Substitutions in a minibinder against a SnoaL-like domain-containing protein

The starting design is a 66-residue minibinder that lays two helices against a SnoaL-like domain-containing protein from Actinomycetes.

Target sequence: MTETTTRSETPAGHRLGQYVRFWNAPTEQEQLELAAAAFADGVEYRAEIGILSGTQALMDFRNQFVAHLGGAALRLRERPRVHHDRARLRWQILTEDGDGAPFATGTDVLHLDEDGRITSVTAFLDQAPEGFEPAAHH

Starting design: PMSKEEEIAYLEEKIREYRPYVRRAKRRIERRERRGGGPSKADRKAYGFLVVLYEIAARLLAQLRQ

This is the structural model for those sequences.
């Protein structure tokens, strides 16, 4: 049997959709619902600045970030790459007063458990915002 | 995996690394507000991004020290 649009129907594809929607969800209720669906208990978000643990920490980060930027959206720059229990997402951040150029770009590598839930995210900043000077690379 | 003590040291180094950039970005905004013309949107957003990262590191450090 051949399906014409089946990528979102895979367990990994479904989780990746929930992950992106979590970052873009404007209300606490939507964030909690998407996090409960996509994340394992004790999910870790491992960024260069530090490691955030648990859904509430991710929600706080997301909301603080959007507030400081006066609105922001996460968009994928390309189709996700998935193999075994890993996914790679290449993203861009767009701001409401931007002209369509990305504010920043980066790469997330997601680790999935046996139930397909996200146990950790390793996040790298690929292209820093204009004027962001601590772009130490290594 | 990092121990608690290693994570504290990591966050202390990140705060030390970022603090001068946060201060520089803030001074740029204040100077441009005083001299007219005001800071650019890029200046405000870069400052905002730096502040968020700095505040996260500081909060994580405070949590580990409790």
């Amino acid at each position: 049997m051949t399906e014409t649009t089946t990528r979102s129907e895979t367990p990994a594809g479904h989780r990746l959709g929930q992950y992106v929607r979590f970052w873009n969800a404007p209300t606490e209720q939507e964030q909690l619902e998407l996090a409960a669906a996509a994340f394992a208990d004790g999910v870790e978000y491992r960024a260069e600045i530090g490691i955030l643990s648990g859904t509430q920490a991710l929600m706080d980060f997301r909301n603080q970030f959007v507030a400081h930027l006066g609105g922001a959206a996460l968009r994928l720059r390309e189709r996700p790459r998935v193999h075994h229990d890993r996914a790679r997402l290449r993203w861009q951040i767009l701001t409401e007063d931007g002209d369509g150029a990305p504010f920043a770009t980066g790469t997330d590598v997601l680790h999935l458990d046996e139930d397909g839930r996200i146990t950790s995210v390793t996040a790298f900043l690929d292209q820093a915002p204009e004027g962001f000077e601590p772009a130490a690379h290594h | 995996p990092m121990s608690k003590e290693e994570e504290i040291a990591y966050l202390e180094e990140k705060i030390r690394e970022y603090r001068p950039y946060v201060r520089r970005a803030k001074r740029r905004i204040e100077r441009r507000e005083r001299r007219g013309g005001g800071p650019s949107k890029a200046d405000r957003k870069a400052y905002g991004f730096l502040v968020v990262l700095y505040e996260i590191a500081a909060r994580l450090l405070a949590q580990l020290r409790q």

The binder's second helix supplies most of the interface, setting F49, L50, V52, L53 and I56 against a largely nonpolar surface that includes target I49, F61, F65, F103 and F132. Its first helix brings Y10, K14, Y18 and Y21 to the target loops around I49 and P134. All structures and changes in binding described here come from computational prediction, not from experiment. Each variant is made from the working design, the best so far, which at first is the starting design.

1. What does a hydroxyl do in F49→Y, where the binder's ring nestles among target F65, F103, L125, P129 and F132? Predicted affinity falls, and F49 stays. The tyrosine loses target L125 but keeps the other partners, suggesting that its polar tip is awkward to accommodate with the surrounding side chains as they are.

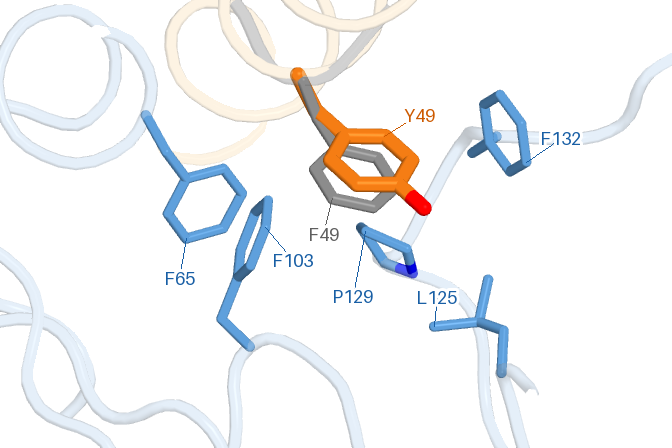
F49→Y, with the old side chain in gray, the new one in orange, and target F65, F103, L125, P129 and F132 in blue. The close-ups each come from a single predicted structure, whose polar contacts are dashed; the discussion ignores those that don't recur across predictions.

2. Binder L60 rests on target strand residues G50 and L52, so how does the shorter side chain of L60→V fare? The substitution is computed to be unfavorable and is dropped. Valine only grazes target I51 and L52, and probably lacks the reach to pack against this strand.

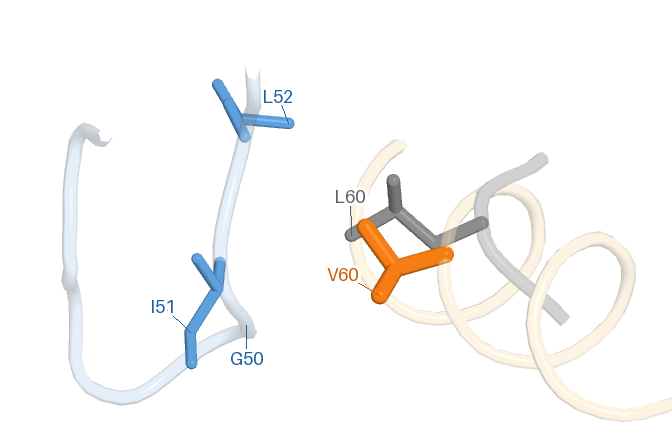
L60→V beside target G50, I51 and L52.

3. What follows from Y18→F, which takes the hydroxyl off a first-helix ring touching target I49, F132 and P134? The variant is expected to be a weaker binder, so Y18 remains. Phenylalanine holds on to target F132 alone. The hydroxyl may help position the ring between the loops, although no hydrogen bond to the target appears for it.

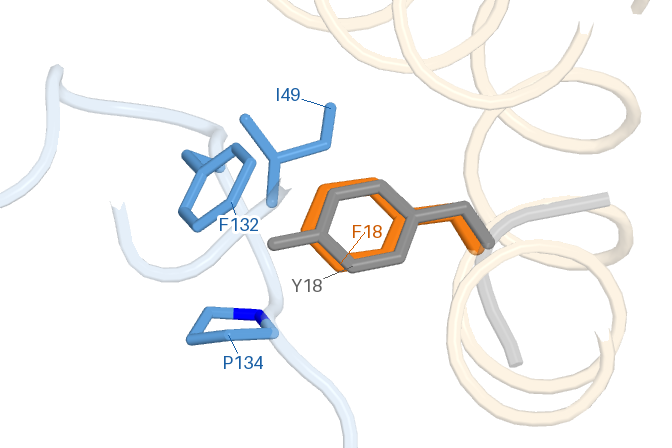
Y18→F with target I49, F132 and P134.

4. Binder K14 leans on target I49; what happens when K14→M removes its charge? Predicted affinity falls sharply, and the lysine is retained. Methionine merely brushes target E48 and I49, while binder Y18 and A57 both lose target I49. Lysine may suit this loop by offering a hydrocarbon stem to the isoleucine and a positive charge near the glutamate.

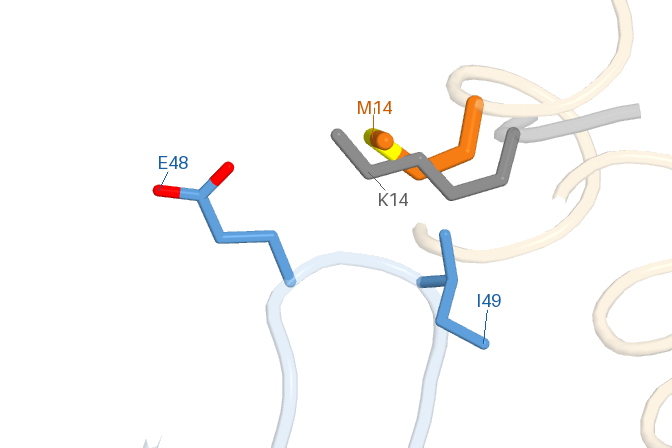
K14→M next to target E48 and I49.

5. Does R24→W matter, given that this first-helix arginine has no lasting contact with the target? It is predicted to destabilize the complex greatly and is set aside. Tryptophan finds no steady partner either, and binder K14 slips off target I49. The contacts do not explain so large an effect.

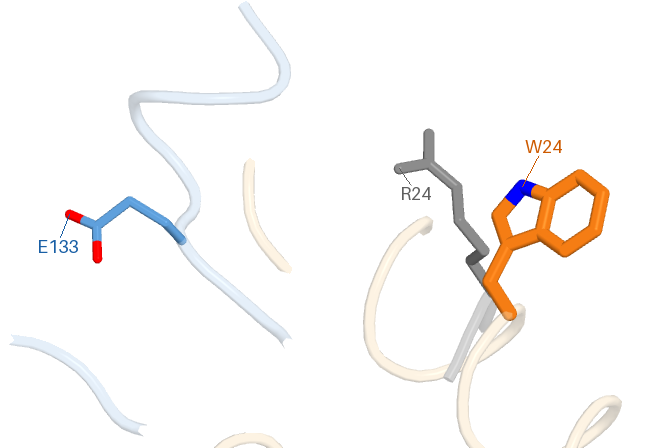
R24→W shown with target E133.

6. How does Y18→M + Y21→E + G48→S play out, when binder Y18 meets target I49, F132 and P134, binder Y21 meets target E133 and P134, and binder G48 skims target H68? The combination is computed to be unfavorable and is not kept. Serine packs against target H68 and glutamate hydrogen-bonds to the backbone of target A135, but methionine has no regular partner. Lost aromatic packing may outweigh the gains, though the separate effects are unknown.

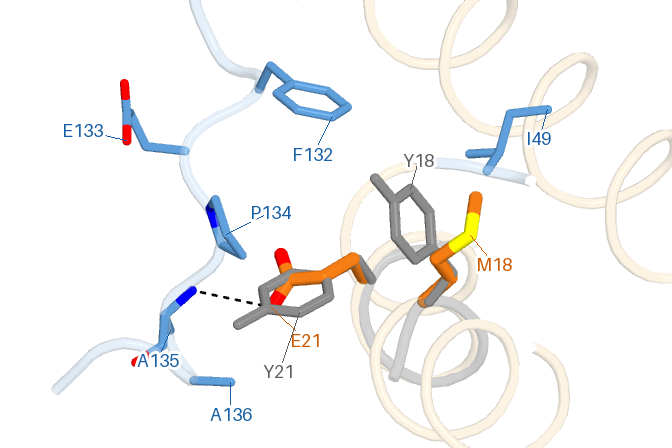
Y18→M and Y21→E with target I49, F132, E133, P134 and A135.

7. What about E7→M + Y21→F + L50→H, where the glutamate grazes target I51, the tyrosine lies on target E133 and P134, and the leucine on target F132 and P134? Predicted affinity falls steeply, leaving the working design unchanged. The binder can no longer be placed reliably, so there are no new contacts to interpret. A polar histidine in a nonpolar spot is one suspect, but any of the substitutions could contribute.

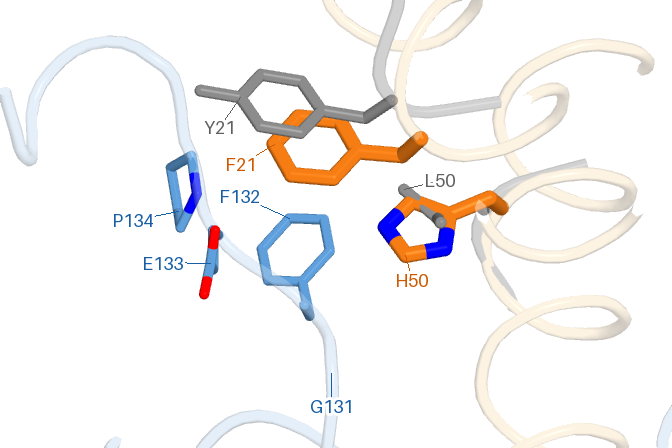
Y21→F and L50→H near target G131, F132, E133 and P134.

8. What does L50→K do by itself, replacing the leucine that sits against target F132 and P134? This variant is expected to be a much weaker binder and is discarded. Its position on the target is uncertain. A charged amine is probably a poor partner for phenylalanine and proline rings, which offer little to replace the water it would shed.

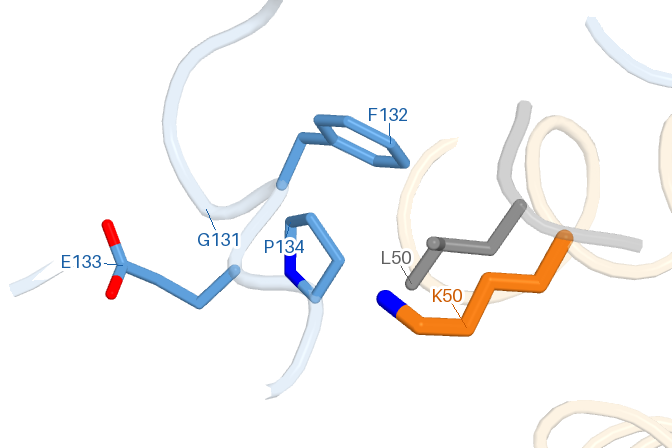
L50→K at the target loop from G131 to P134.

9. Binder K45 touches target L69, T95 and F103 and forms a salt bridge with target D97, binder L50 covers target F132 and P134, and binder L53 meets target I49 and F132. Where does K45→S + L50→M + L53→K lead? It is computed to be strongly unfavorable and goes no further. Serine keeps target F103 and hydrogen-bonds to the backbone of target L69, but the salt bridge is gone. Methionine retains only target F132, and the new lysine only target I49. Lost charge pairing and thinner packing may both contribute.

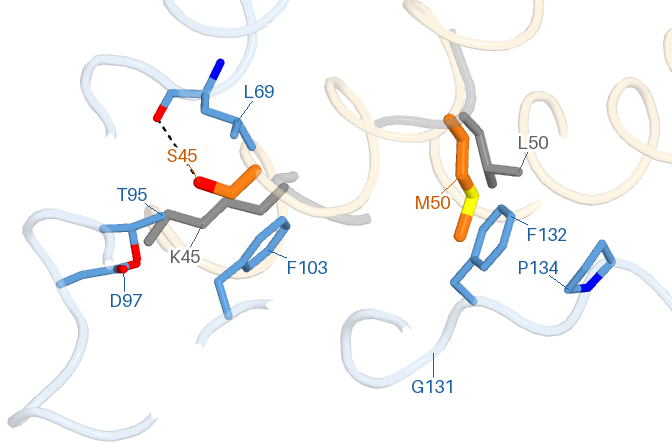
K45→S and L50→M with target L69, T95, D97, F103, F132 and P134.

10. Binder K41 also lies against target D97, so what comes of K41→I? Predicted affinity is about the same, and the working design keeps its lysine. Isoleucine packs against the same aspartate, which suggests that a positive charge is not essential at this position.

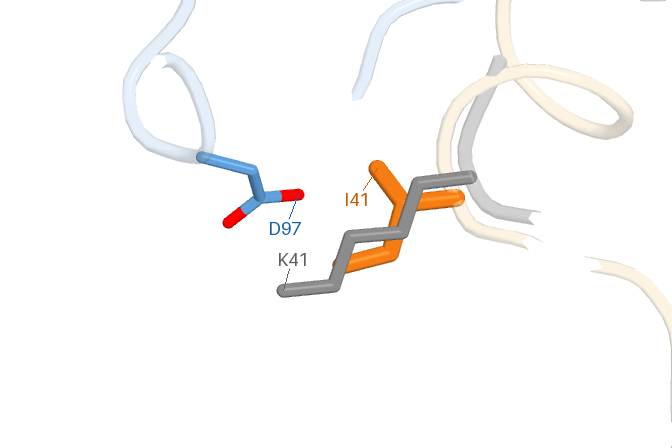
K41→I beside target D97.

11. How does the complex respond to K14→D + A46→P + A57→M, given that binder K14 and A57 touch target I49, and binder A46 lightly meets target F103, E130 and G131? The set is predicted to destabilize it severely and is dropped. No dependable arrangement emerges. Aspartate might repel target E48, proline might distort the second helix, and methionine might crowd target I49, but this variant cannot separate those possibilities.

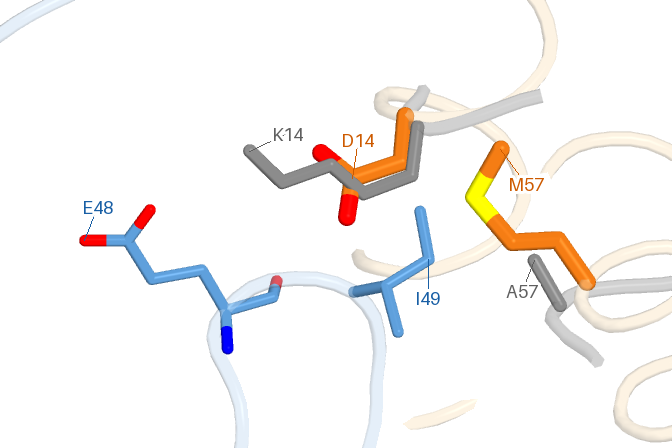
K14→D and A57→M near target E48 and I49, with the variant laid onto the working design's pose.

12. What happens with A46→P alone, at the alanine that skims target F103, E130 and G131? Predicted affinity again falls a long way, and the proline is not adopted. The binder's placement is too uncertain to assign contacts. Proline lacks the amide hydrogen needed for helical hydrogen bonding, so it plausibly disturbs the helix just ahead of binder F49 and L50.

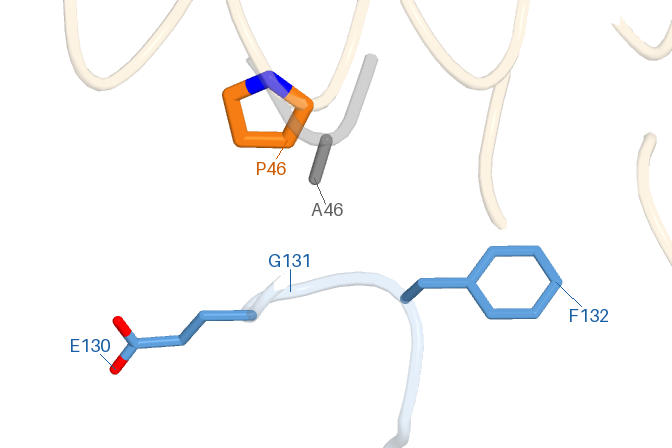
A46→P with target E130, G131 and F132.

13. What of L50→M on its own, which offers target F132 and P134 a different nonpolar side chain in place of leucine? The variant is expected to be a weaker binder, so L50 stays. Methionine reaches the same partners, leaving no lost contact to account for the result. Leucine's branched, less flexible shape may simply fit better.

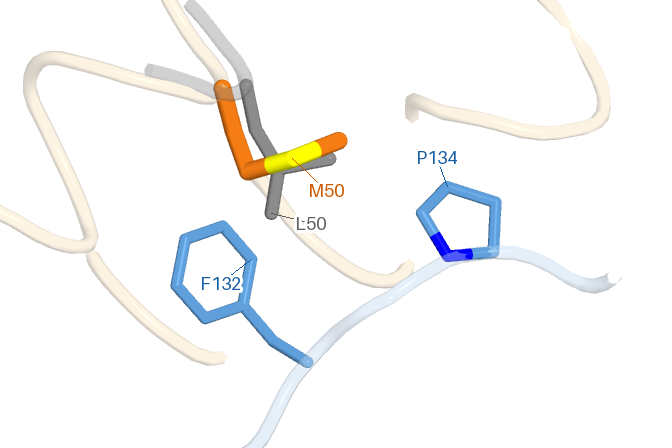
L50→M against target F132 and P134.

14. Binder A42 has no steady partner, binder E55 hydrogen-bonds to target Q64, and binder L60 rests on target G50 and L52. What is the effect of A42→R + E55→L + L60→M? It is computed to be highly unfavorable, and none of it is kept. With no trustworthy placement of the binder, the cause remains open, although leucine cannot make the glutamate's hydrogen bond.

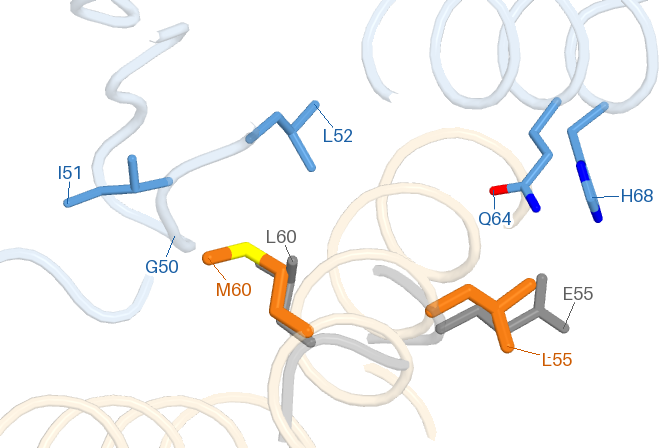
E55→L and L60→M with target G50, I51, L52, Q64 and H68.

15. And if E55→L is made alone, at the glutamate bonded to target Q64? Predicted affinity falls, though less than for the previous combination, and E55 remains. Leucine makes only glancing contact with target Q64 and H68. It apparently gives up a polar interaction without finding useful packing in return.

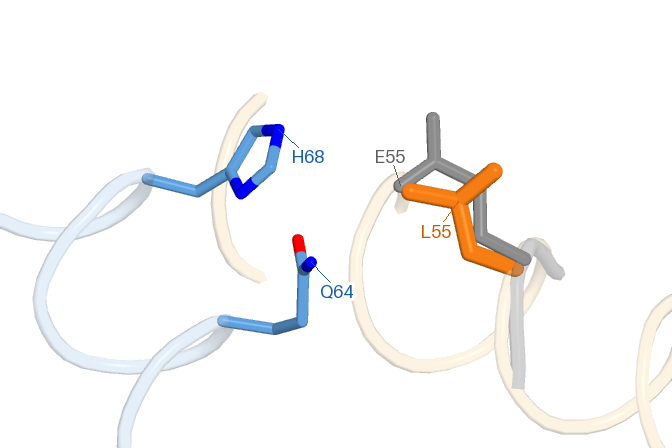
E55→L beside target Q64 and H68.

16. What does a larger side chain do in A46→L, where alanine only just reaches target F103, E130 and G131? Predicted affinity rises, and this variant becomes the working design. Leucine settles on target G131, whose lack of a side chain probably leaves room to pack against the loop's backbone. Binder Y21 shifts from target E133 to F132 and binder I56 gains target I49, while binder K14 loses target I49 and binder Y18 loses target P134. Some of the benefit may therefore come from a wider resettling.

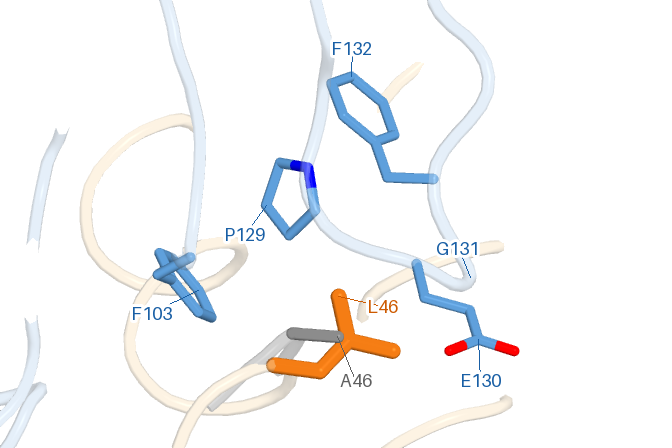
A46→L with target F103, P129, E130, G131 and F132.

17. With L46 in place, binder F49 touches target F65, F103, P129 and F132, binder L53 touches target I49 and F132, and binder I56 touches target I49 and F61. How does F49→Y + L53→M + I56→T fare? The combination is predicted to stabilize the complex and is carried forward. Tyrosine keeps the ring's partners, methionine spans target I49, F61 and F65, and threonine retains target F61. Binder K14 and A57 pick up target I49, while binder V52 loses target F61 and binder E55 loses its bond to target Q64. Flexible methionine may let the aromatic cluster repack, but no substitution can be credited alone. Since F49→Y was computed to be unfavorable earlier, either its new surroundings suit it or the other changes outweigh its cost.

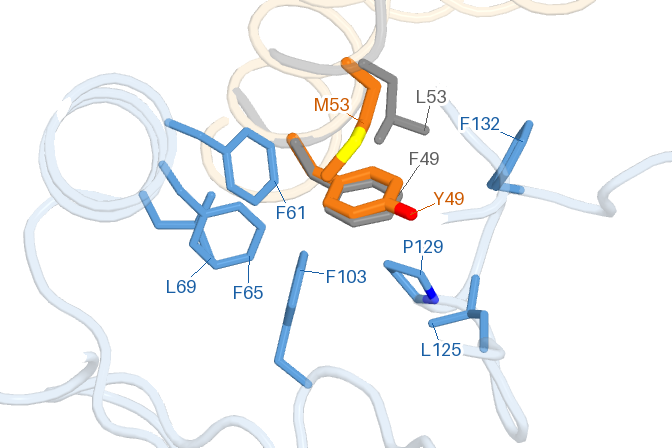
F49→Y and L53→M among target F61, F65, F103, P129 and F132.

The best design carries A46→L + F49→Y + L53→M + I56→T and is expected to be a much stronger binder than the starting design, with a confidently predicted interface.

Final design: PMSKEEEIAYLEEKIREYRPYVRRAKRRIERRERRGGGPSKADRKLYGYLVVMYETAARLLAQLRQ

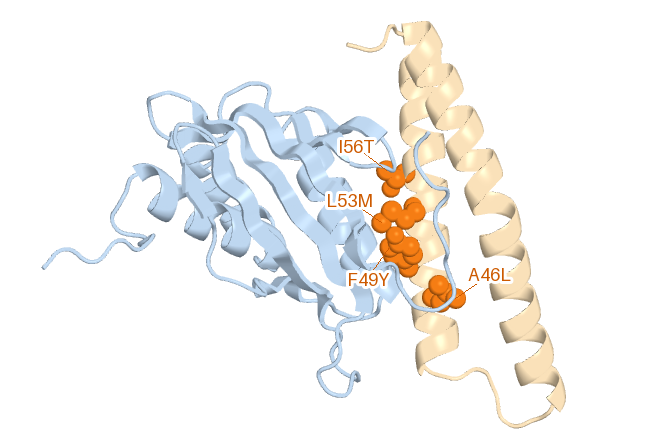
The final complex, with the target in pale blue, the binder in pale orange and the side chains that differ from the start as orange spheres.

What, then, does this target want from a binder? The predictions favor a mostly nonpolar helical face against its phenylalanines, with an aromatic ring at binder position 49, valine at 52 and leucine at 50, where methionine does worse and lysine far worse. They also favor leucine at binder position 46, against target G131, and at 60, where valine seems too short for the target strand. Binder Y49, M53 and T56 are supported only as a set, in the presence of L46.

Around that core, the predictions favor keeping binder K14 and Y18 by target I49, and prefer glutamate to leucine at binder position 55, even though its hydrogen bond is absent from the final model. That model also pairs binder K45 with target D97, binder R59 with target Q64, and binder Y10 and Y21 with target loop backbones, though none of these is tested alone. Binder position 41 tolerates isoleucine. The choices to avoid, on this computed evidence, are proline within the second helix, a charge against target F132 and P134 at binder position 50, methionine at 14, and tryptophan at 24, a position that matters despite making no steady contact.